Nanobody variants against a Bacillota nitrilase family protein

The surface this nanobody covered was made of β-strands, their adjoining loops and a neighbouring helix. It belonged to a Bacillota protein annotated as nitrilase/cyanide hydratase and apolipoprotein N-acyltransferase. All structures and binding outcomes here were predicted, and none was measured.

Target sequence: MRLGAAQMFITNSVATNTSTILRTAEEARLKGVDLLVFPEMCLTGYDKKTLGQPGIEEELGRALELIGSQVEKLKIGLIIGRAEFKDRKMYNAASVILPDGVKYTYYKIHLTAAEEKFFTPGTQPLSFTYNGHRFGVIICRDQNYPELARSSCPEGTSALFILSAHYYNPAEARWKLTKNRALPIARAVENHCYVLLANAVGSHIGLISLGNSLIADPEGALVALADEASETLITCDIPGEHPQLAPGDERAV

Starting nanobody: EVQLVESGGGLVQPGGSLRLSCAASGFDFSSYAMSWVRQAPGKGLEWIGRILFGGSTFYNPSLESLVTISRDNSKNTLYLQMNSLRAEDTATYYCARLAQYQQQQSEFGFDYWGQGTTVTVSS

Here is the predicted structure of the unmutated complex.
Amino acid sequence: MRLGAAQMFITNSVATNTSTILRTAEEARLKGVDLLVFPEMCLTGYDKKTLGQPGIEEELGRALELIGSQVEKLKIGLIIGRAEFKDRKMYNAASVILPDGVKYTYYKIHLTAAEEKFFTPGTQPLSFTYNGHRFGVIICRDQNYPELARSSCPEGTSALFILSAHYYNPAEARWKLTKNRALPIARAVENHCYVLLANAVGSHIGLISLGNSLIADPEGALVALADEASETLITCDIPGEHPQLAPGDERAV
Amino acid sequence: EVQLVESGGGLVQPGGSLRLSCAASGFDFSSYAMSWVRQAPGKGLEWIGRILFGGSTFYNPSLESLVTISRDNSKNTLYLQMNSLRAEDTATYYCARLAQYQQQQSEFGFDYWGQGTTVTVSS
Repeated sequence: MRLGAAQMFITNSVATNTSTILRTAEEARLKGVDLLVFPEMCLTGYDKKTLGQPGIEEELGRALELIGSQVEKLKIGLIIGRAEFKDRKMYNAASVILPDGVKYTYYKIHLTAAEEKFFTPGTQPLSFTYNGHRFGVIICRDQNYPELARSSCPEGTSALFILSAHYYNPAEARWKLTKNRALPIARAVENHCYVLLANAVGSHIGLISLGNSLIADPEGALVALADEASETLITCDIPGEHPQLAPGDERAV
Repeated sequence: EVQLVESGGGLVQPGGSLRLSCAASGFDFSSYAMSWVRQAPGKGLEWIGRILFGGSTFYNPSLESLVTISRDNSKNTLYLQMNSLRAEDTATYYCARLAQYQQQQSEFGFDYWGQGTTVTVSS
């Protein structure tokens, strides 16, 4: 099974971000990717005017329909970052959209102080199976919490996906790279699984993200590392059999 | 309010054919994946198959040669065509709606079920 992580520019435009997601999914499929993770908030961005505009929920609904249609057509699973509106609350969400029509949502549990002003924290870790493998999902700051990563990675987990948007002021962005590399590697070693971190790149809302999307193997070796400036697709192959995997789900879906 | 109402059940002879219908209301039918499941007397639930809103179908391999799932979005109706029916196909047949997004994995992932329609295969 081939996994991918997309490094992308994020804009204030849902339409533009949707186009980038659709194009990247097609590129990943041509490279044989079966499951692809995107950055935190990649569909919506962080601009408060955009998130508060009338009709945003309907616009997101249409964007998600287009993405779902592409998932079915290409037969590639996507994990995308977006705002999710539910019960008059807004969540920082990761949407898992699978080619067989199964969909999951994970809500970021560990919000930053700035995020707490407009997002509601999640309460449940996510673990799911696809193509005989088990996967976990966490978002950005969640990686600082080893217990959450462990809860998302029950025994036999093949990979943990981390959706990130490491937007900082320029002075802060450079030295944060060390921490934001070390933590996903530690999570890979601790949980004996691959870690795929998809990060944003470039400028957004007056801040900068320096990319460095990465893939770590279960022993903590970096098997892929993206640059600081480009939209990039990184990939890895995971073993078809894993001794600690739960019994494969060979039943029809 | 979401409603799923199955119909078309009844008594059928072995080797016969039957088409079940599921009338959907109270939601945007065309935007949901839909499923059929069945429960034979005294048995657990058995998944038959799923049809996505784009029309792609997925079947239980043990039933794939016997069943066809289709949908008519203009009539908000899901169909199950069954052929070459056997006595072991005697069951209550349910249509179900796949949840849009789940926060935890479940075996079937349904958020709404119909009341069921009974099919009896007997000579």

Numbering is sequential along each chain, with no antibody scheme. Initially, CDR2 lay over the target loop around D100, and CDR3 paired backbone to backbone with target K103 and T105. Each mutation was made on the best design so far, called the working design.

Y101D replaced a CDR3 tyrosine that rested on target K103, Y104 and T105. Predicted binding deteriorated sharply, and the tyrosine stayed. The nanobody could no longer be placed reliably, probably because a short, charged side chain cannot cover the strand as a ring does.

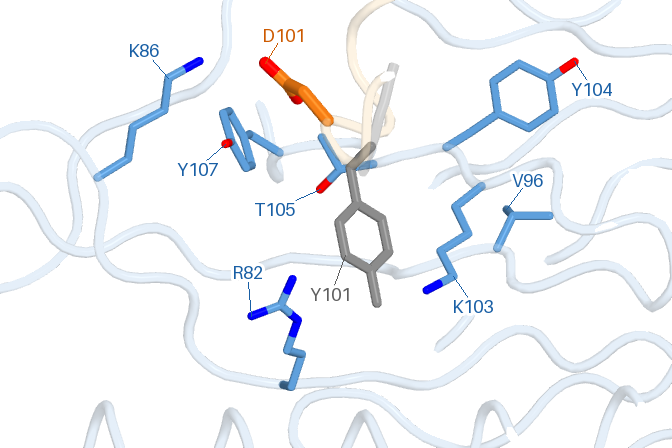
Y101D overlaid on the starting pose, with the old side chain gray, the new one orange and target residues, including K103, Y104 and T105, blue. Here and below, any dashes link polar atoms that lie close in one sampled model; only those that persist from model to model count as bonds in the text.

Y101W put a larger ring in place of the same tyrosine. The expected effect on affinity was beneficial, and this became the working design. Tryptophan kept the tyrosine's contacts and also reached target S95 and I97, while binder L98 settled against target V102. The indole presumably buried more of the sheet.

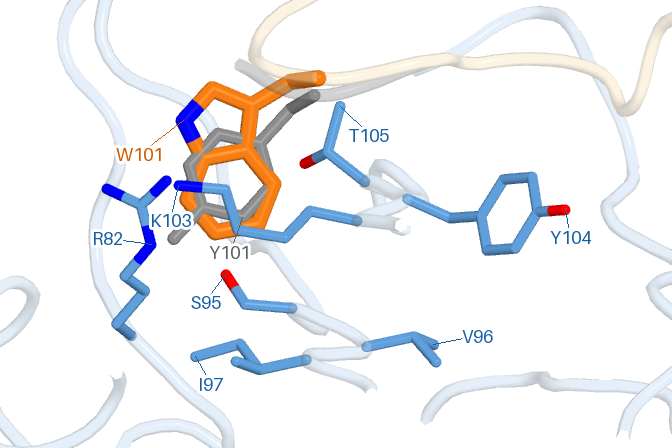
Y101W among target S95, I97, K103, Y104 and T105.

Q105P removed a CDR3 glutamine that hydrogen-bonded to target Y104 and T129 and lay against Y104 and F128. The resulting nanobody probably bound no differently from the working design, which kept glutamine. Proline contacted target Y104, L126 and F128, binder W47 met target A246, and binder Q104 bonded to the backbone of target P125. These gains may have offset the lost hydrogen bonds.

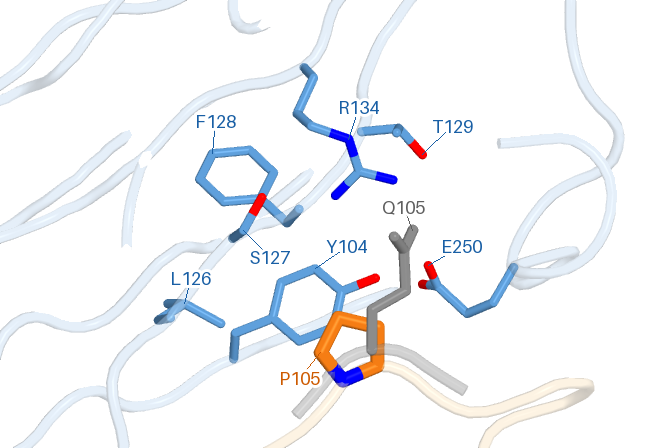
Q105P beside target Y104, L126, F128 and T129.

R50S shortened the CDR2 arginine that held target D100 through a salt bridge and a hydrogen bond to its backbone. Against the working design it likely lost heavily on binding, and it was dropped. No dependable model of the complex emerged. Serine has neither arginine's reach nor its charge, which plausibly left the acidic loop unanchored.

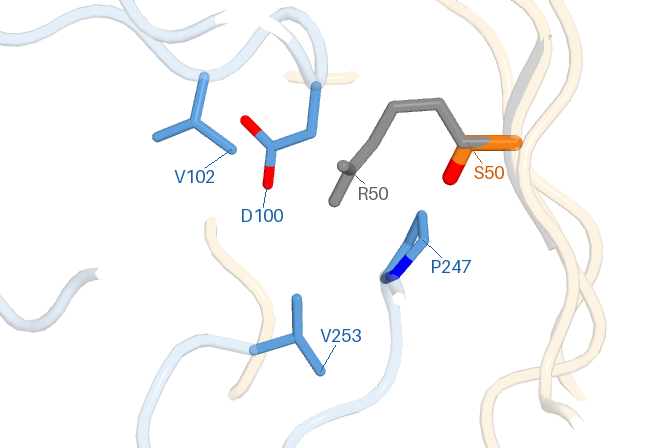
R50S overlaid on the working design's pose, near target D100, V102 and P247.

Y59R changed a CDR2 tyrosine with no consistent target contact. Modelled binding remained comparable, and the mutation was not kept. Arginine found no partner either, as suits a position outside the interface, though binder L98 lost its packing against target V102.

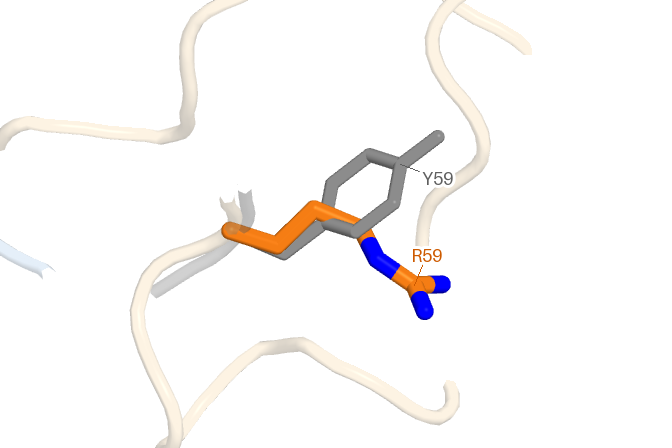
Y59R, with no target residue close enough to show.

F53Q exchanged a CDR2 phenylalanine, also without a lasting contact, for a polar residue. The computed effect on affinity was favorable, and the mutation joined Y101W in the working design. Glutamine did not engage the target, and binder L98 eased away from target V102, so the contacts do not explain the gain.

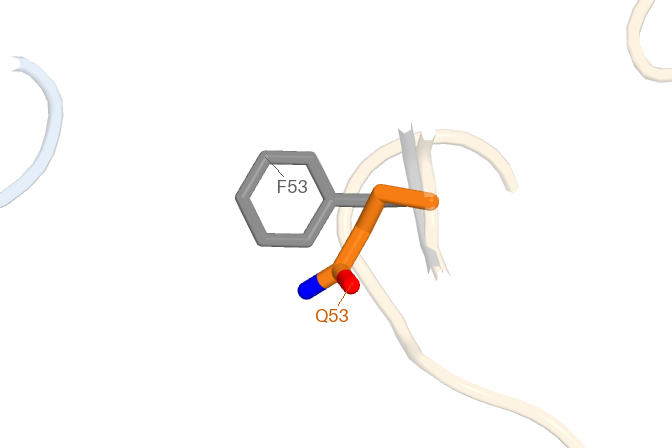
F53Q, with no target residue within drawing distance.

L98I shifted the branch point of a CDR3 leucine that only grazed target G101 and V102. With it, the nanobody was probably a far weaker binder, so leucine remained. Isoleucine made no persistent contact, and binder Q100 lost its hydrogen bond to target K103. Branching next to the backbone may have disturbed the shape of CDR3.

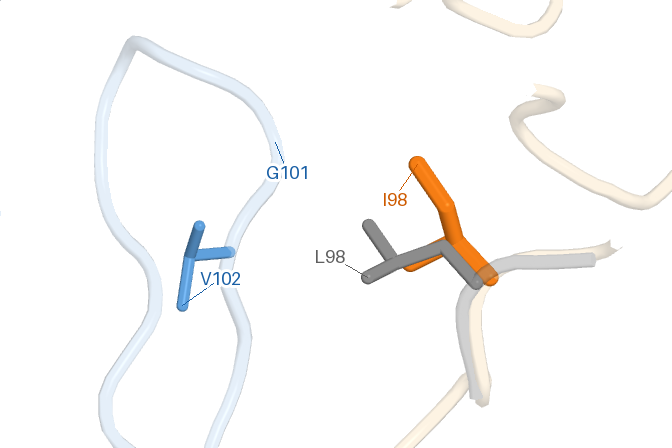
L98I next to target G101 and V102.

L52F enlarged a CDR2 leucine nestled against target E72, D100 and G101. It likely lost to the working design on binding by a wide margin and was set aside. The binding geometry became uncertain, suggesting that the space between helix and loop could not take a rigid aromatic ring.

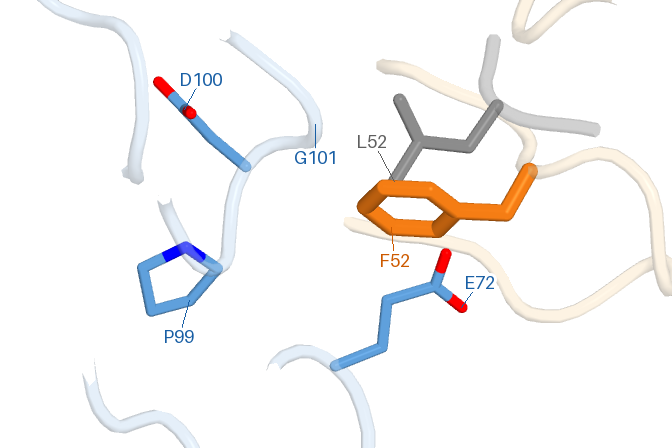
L52F with target E72, P99, D100 and G101.

G54L added a side chain to a CDR2 glycine that had no regular contact with the target. Predicted binding improved, and the mutation was carried forward. Leucine lay on S69, E72 and K73 of the target helix, and the backbones of binder L54, G55 and S56 all hydrogen-bonded to E72. This grip apparently outweighed the loss of binder R50's salt bridge to target D100 and binder Q105's hydrogen bond to target Y104.

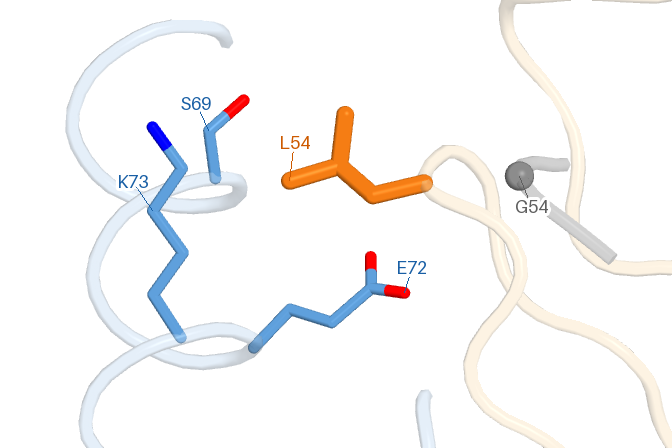
G54L alongside target S69, E72 and K73.

S31N altered a CDR1 serine that just brushed target E65. No real effect on affinity was expected, and serine was retained. Asparagine leaned on E65 and hydrogen-bonded to it, but a polar contact at the rim may do little more than replace one with water.

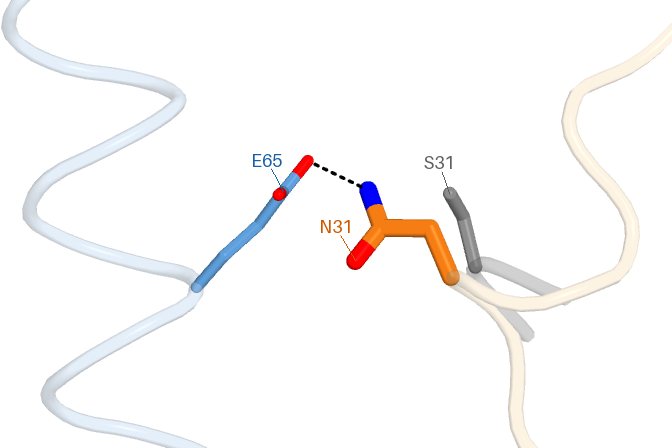
S31N near target E65.

L54N made a polar residue of the leucine lying on target S69, E72 and K73. Carrying it, the nanobody probably bound much more weakly, and the working design stood. Asparagine hydrogen-bonded to E72, but the leucine's packing vanished, as did the backbone bonds from binder G55 and S56 and the packing of S56. Binder R50 regained its salt bridge and Q105 its bond to target Y104, yet these seemed worth less than a nonpolar side chain on the helix.

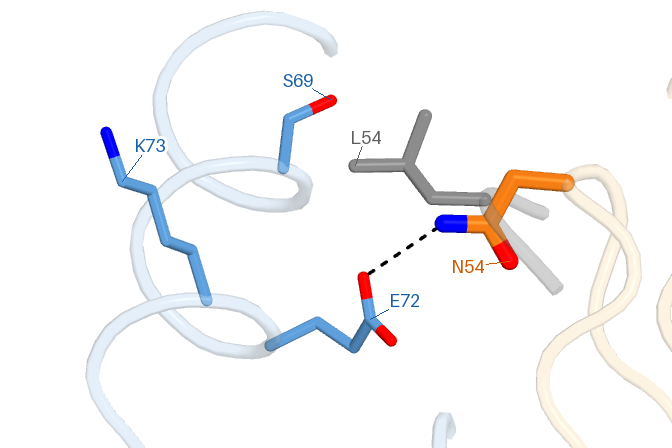
L54N with target S69, E72 and K73.

R50M put a long, neutral side chain in place of the arginine, which still bonded to the backbone of target D100. This design likely fell far behind on binding and was not adopted. It had no well-defined placement on the target. Length alone appeared insufficient, since methionine's side chain cannot donate that hydrogen bond.

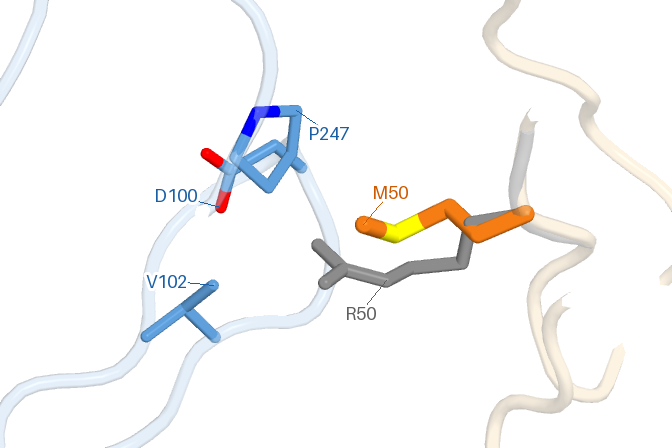
R50M overlaid on the working design's pose, beside target D100, V102 and P247.

S56T added a methyl group to a CDR2 serine that touched target E72 and bonded to it through both backbone and side chain. Computed binding stayed about level, and serine was kept. Threonine made the same contacts, so the shared hydroxyl and backbone presumably did the work.

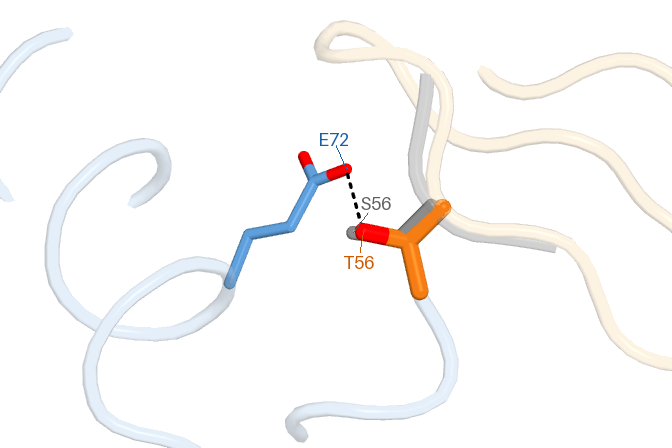
S56T next to target E72.

Q103M replaced a CDR3 glutamine that skimmed target K86, T105, Y107 and Q124 through L126. Essentially no effect on affinity was predicted, leaving the working design unchanged. Methionine rested against target Y107, a contact perhaps too peripheral to matter.

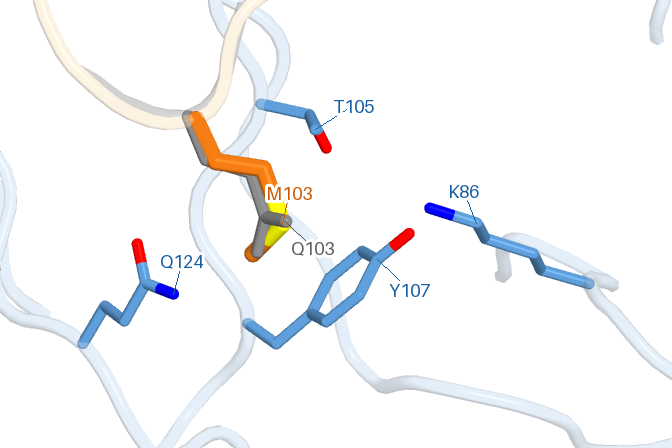
Q103M among target K86, T105, Y107 and Q124.

L98P substituted proline for the CDR3 leucine, which by then sat against target G101. This nanobody was probably a weaker binder than the working design and was passed over. Proline held no steady contact, and binder Q100 lost its bond to target K103, although binder F108 picked up target V253. Isoleucine had cost the same bond, suggesting that leucine helped position CDR3.

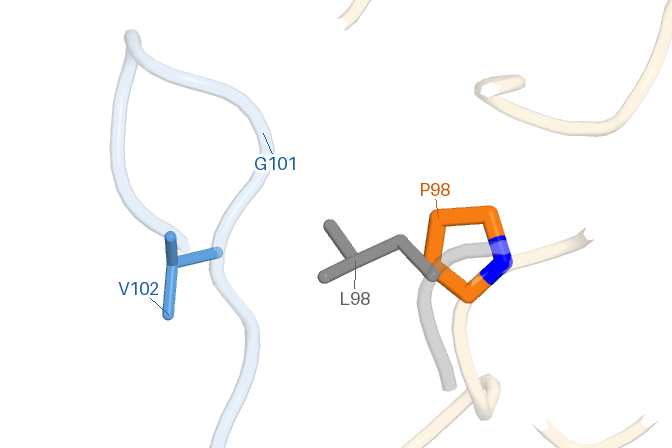
L98P near target G101 and V102.

R50G removed the arginine side chain that bonded to the backbone of target D100. Against the working design it likely lost badly on binding, and arginine stayed. As with serine and methionine, no convincing complex was obtained, consistent with a need for a long hydrogen-bond donor here.

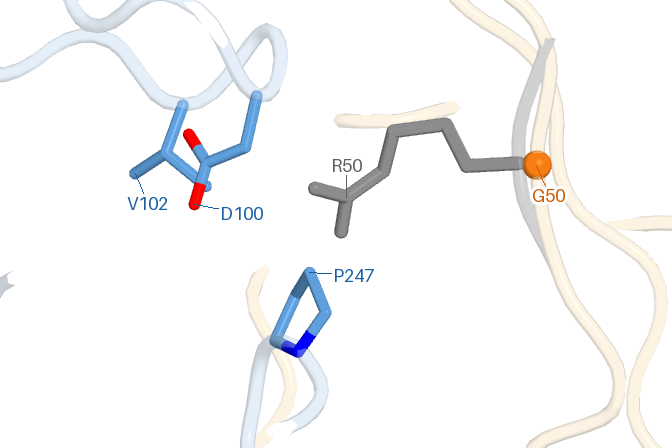
R50G overlaid on the working design's pose, with target D100, V102 and P247.

The best design overall was F53Q/G54L/Y101W. It was predicted to bind far better than the starting nanobody, and its interface was modelled with confidence.

Its sequence: EVQLVESGGGLVQPGGSLRLSCAASGFDFSSYAMSWVRQAPGKGLEWIGRILQLGSTFYNPSLESLVTISRDNSKNTLYLQMNSLRAEDTATYYCARLAQWQQQQSEFGFDYWGQGTTVTVSS

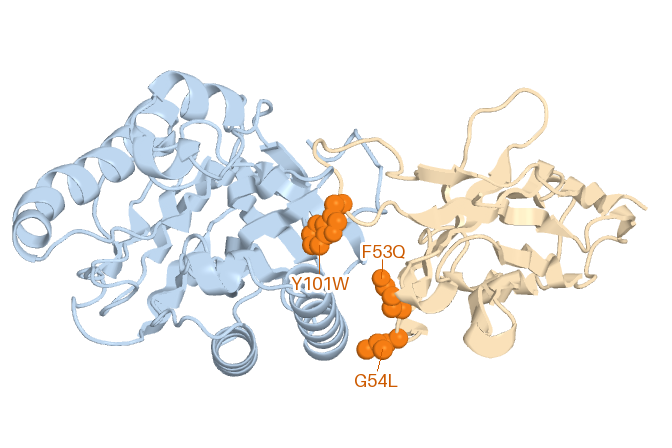
The whole complex, with the target pale blue, the nanobody pale orange and the F53Q/G54L/Y101W side chains as orange spheres.

The predictions favor a binder that holds the target's sheet, loop and helix together. On the sheet, they prefer a large aromatic at binder position 101, tryptophan over tyrosine, beside the backbone pairing of binder Q102 with target K103 and T105, with leucine at 98 apparently supporting CDR3. At the target's D100 loop, they favor arginine at binder position 50 and leucine at 52. On the helix, they favor leucine at binder position 54, with the adjacent backbone bonding to target E72. Glutamine is preferred to phenylalanine at 53, for unclear reasons.

Binder positions 31, 56, 59, 103 and 105 each tolerated the one substitution tried, without predicted gain. The changes to avoid, by these predictions, are aspartate at 101, a small or nonpolar residue at 50, phenylalanine at 52, asparagine at 54, and isoleucine or proline at 98.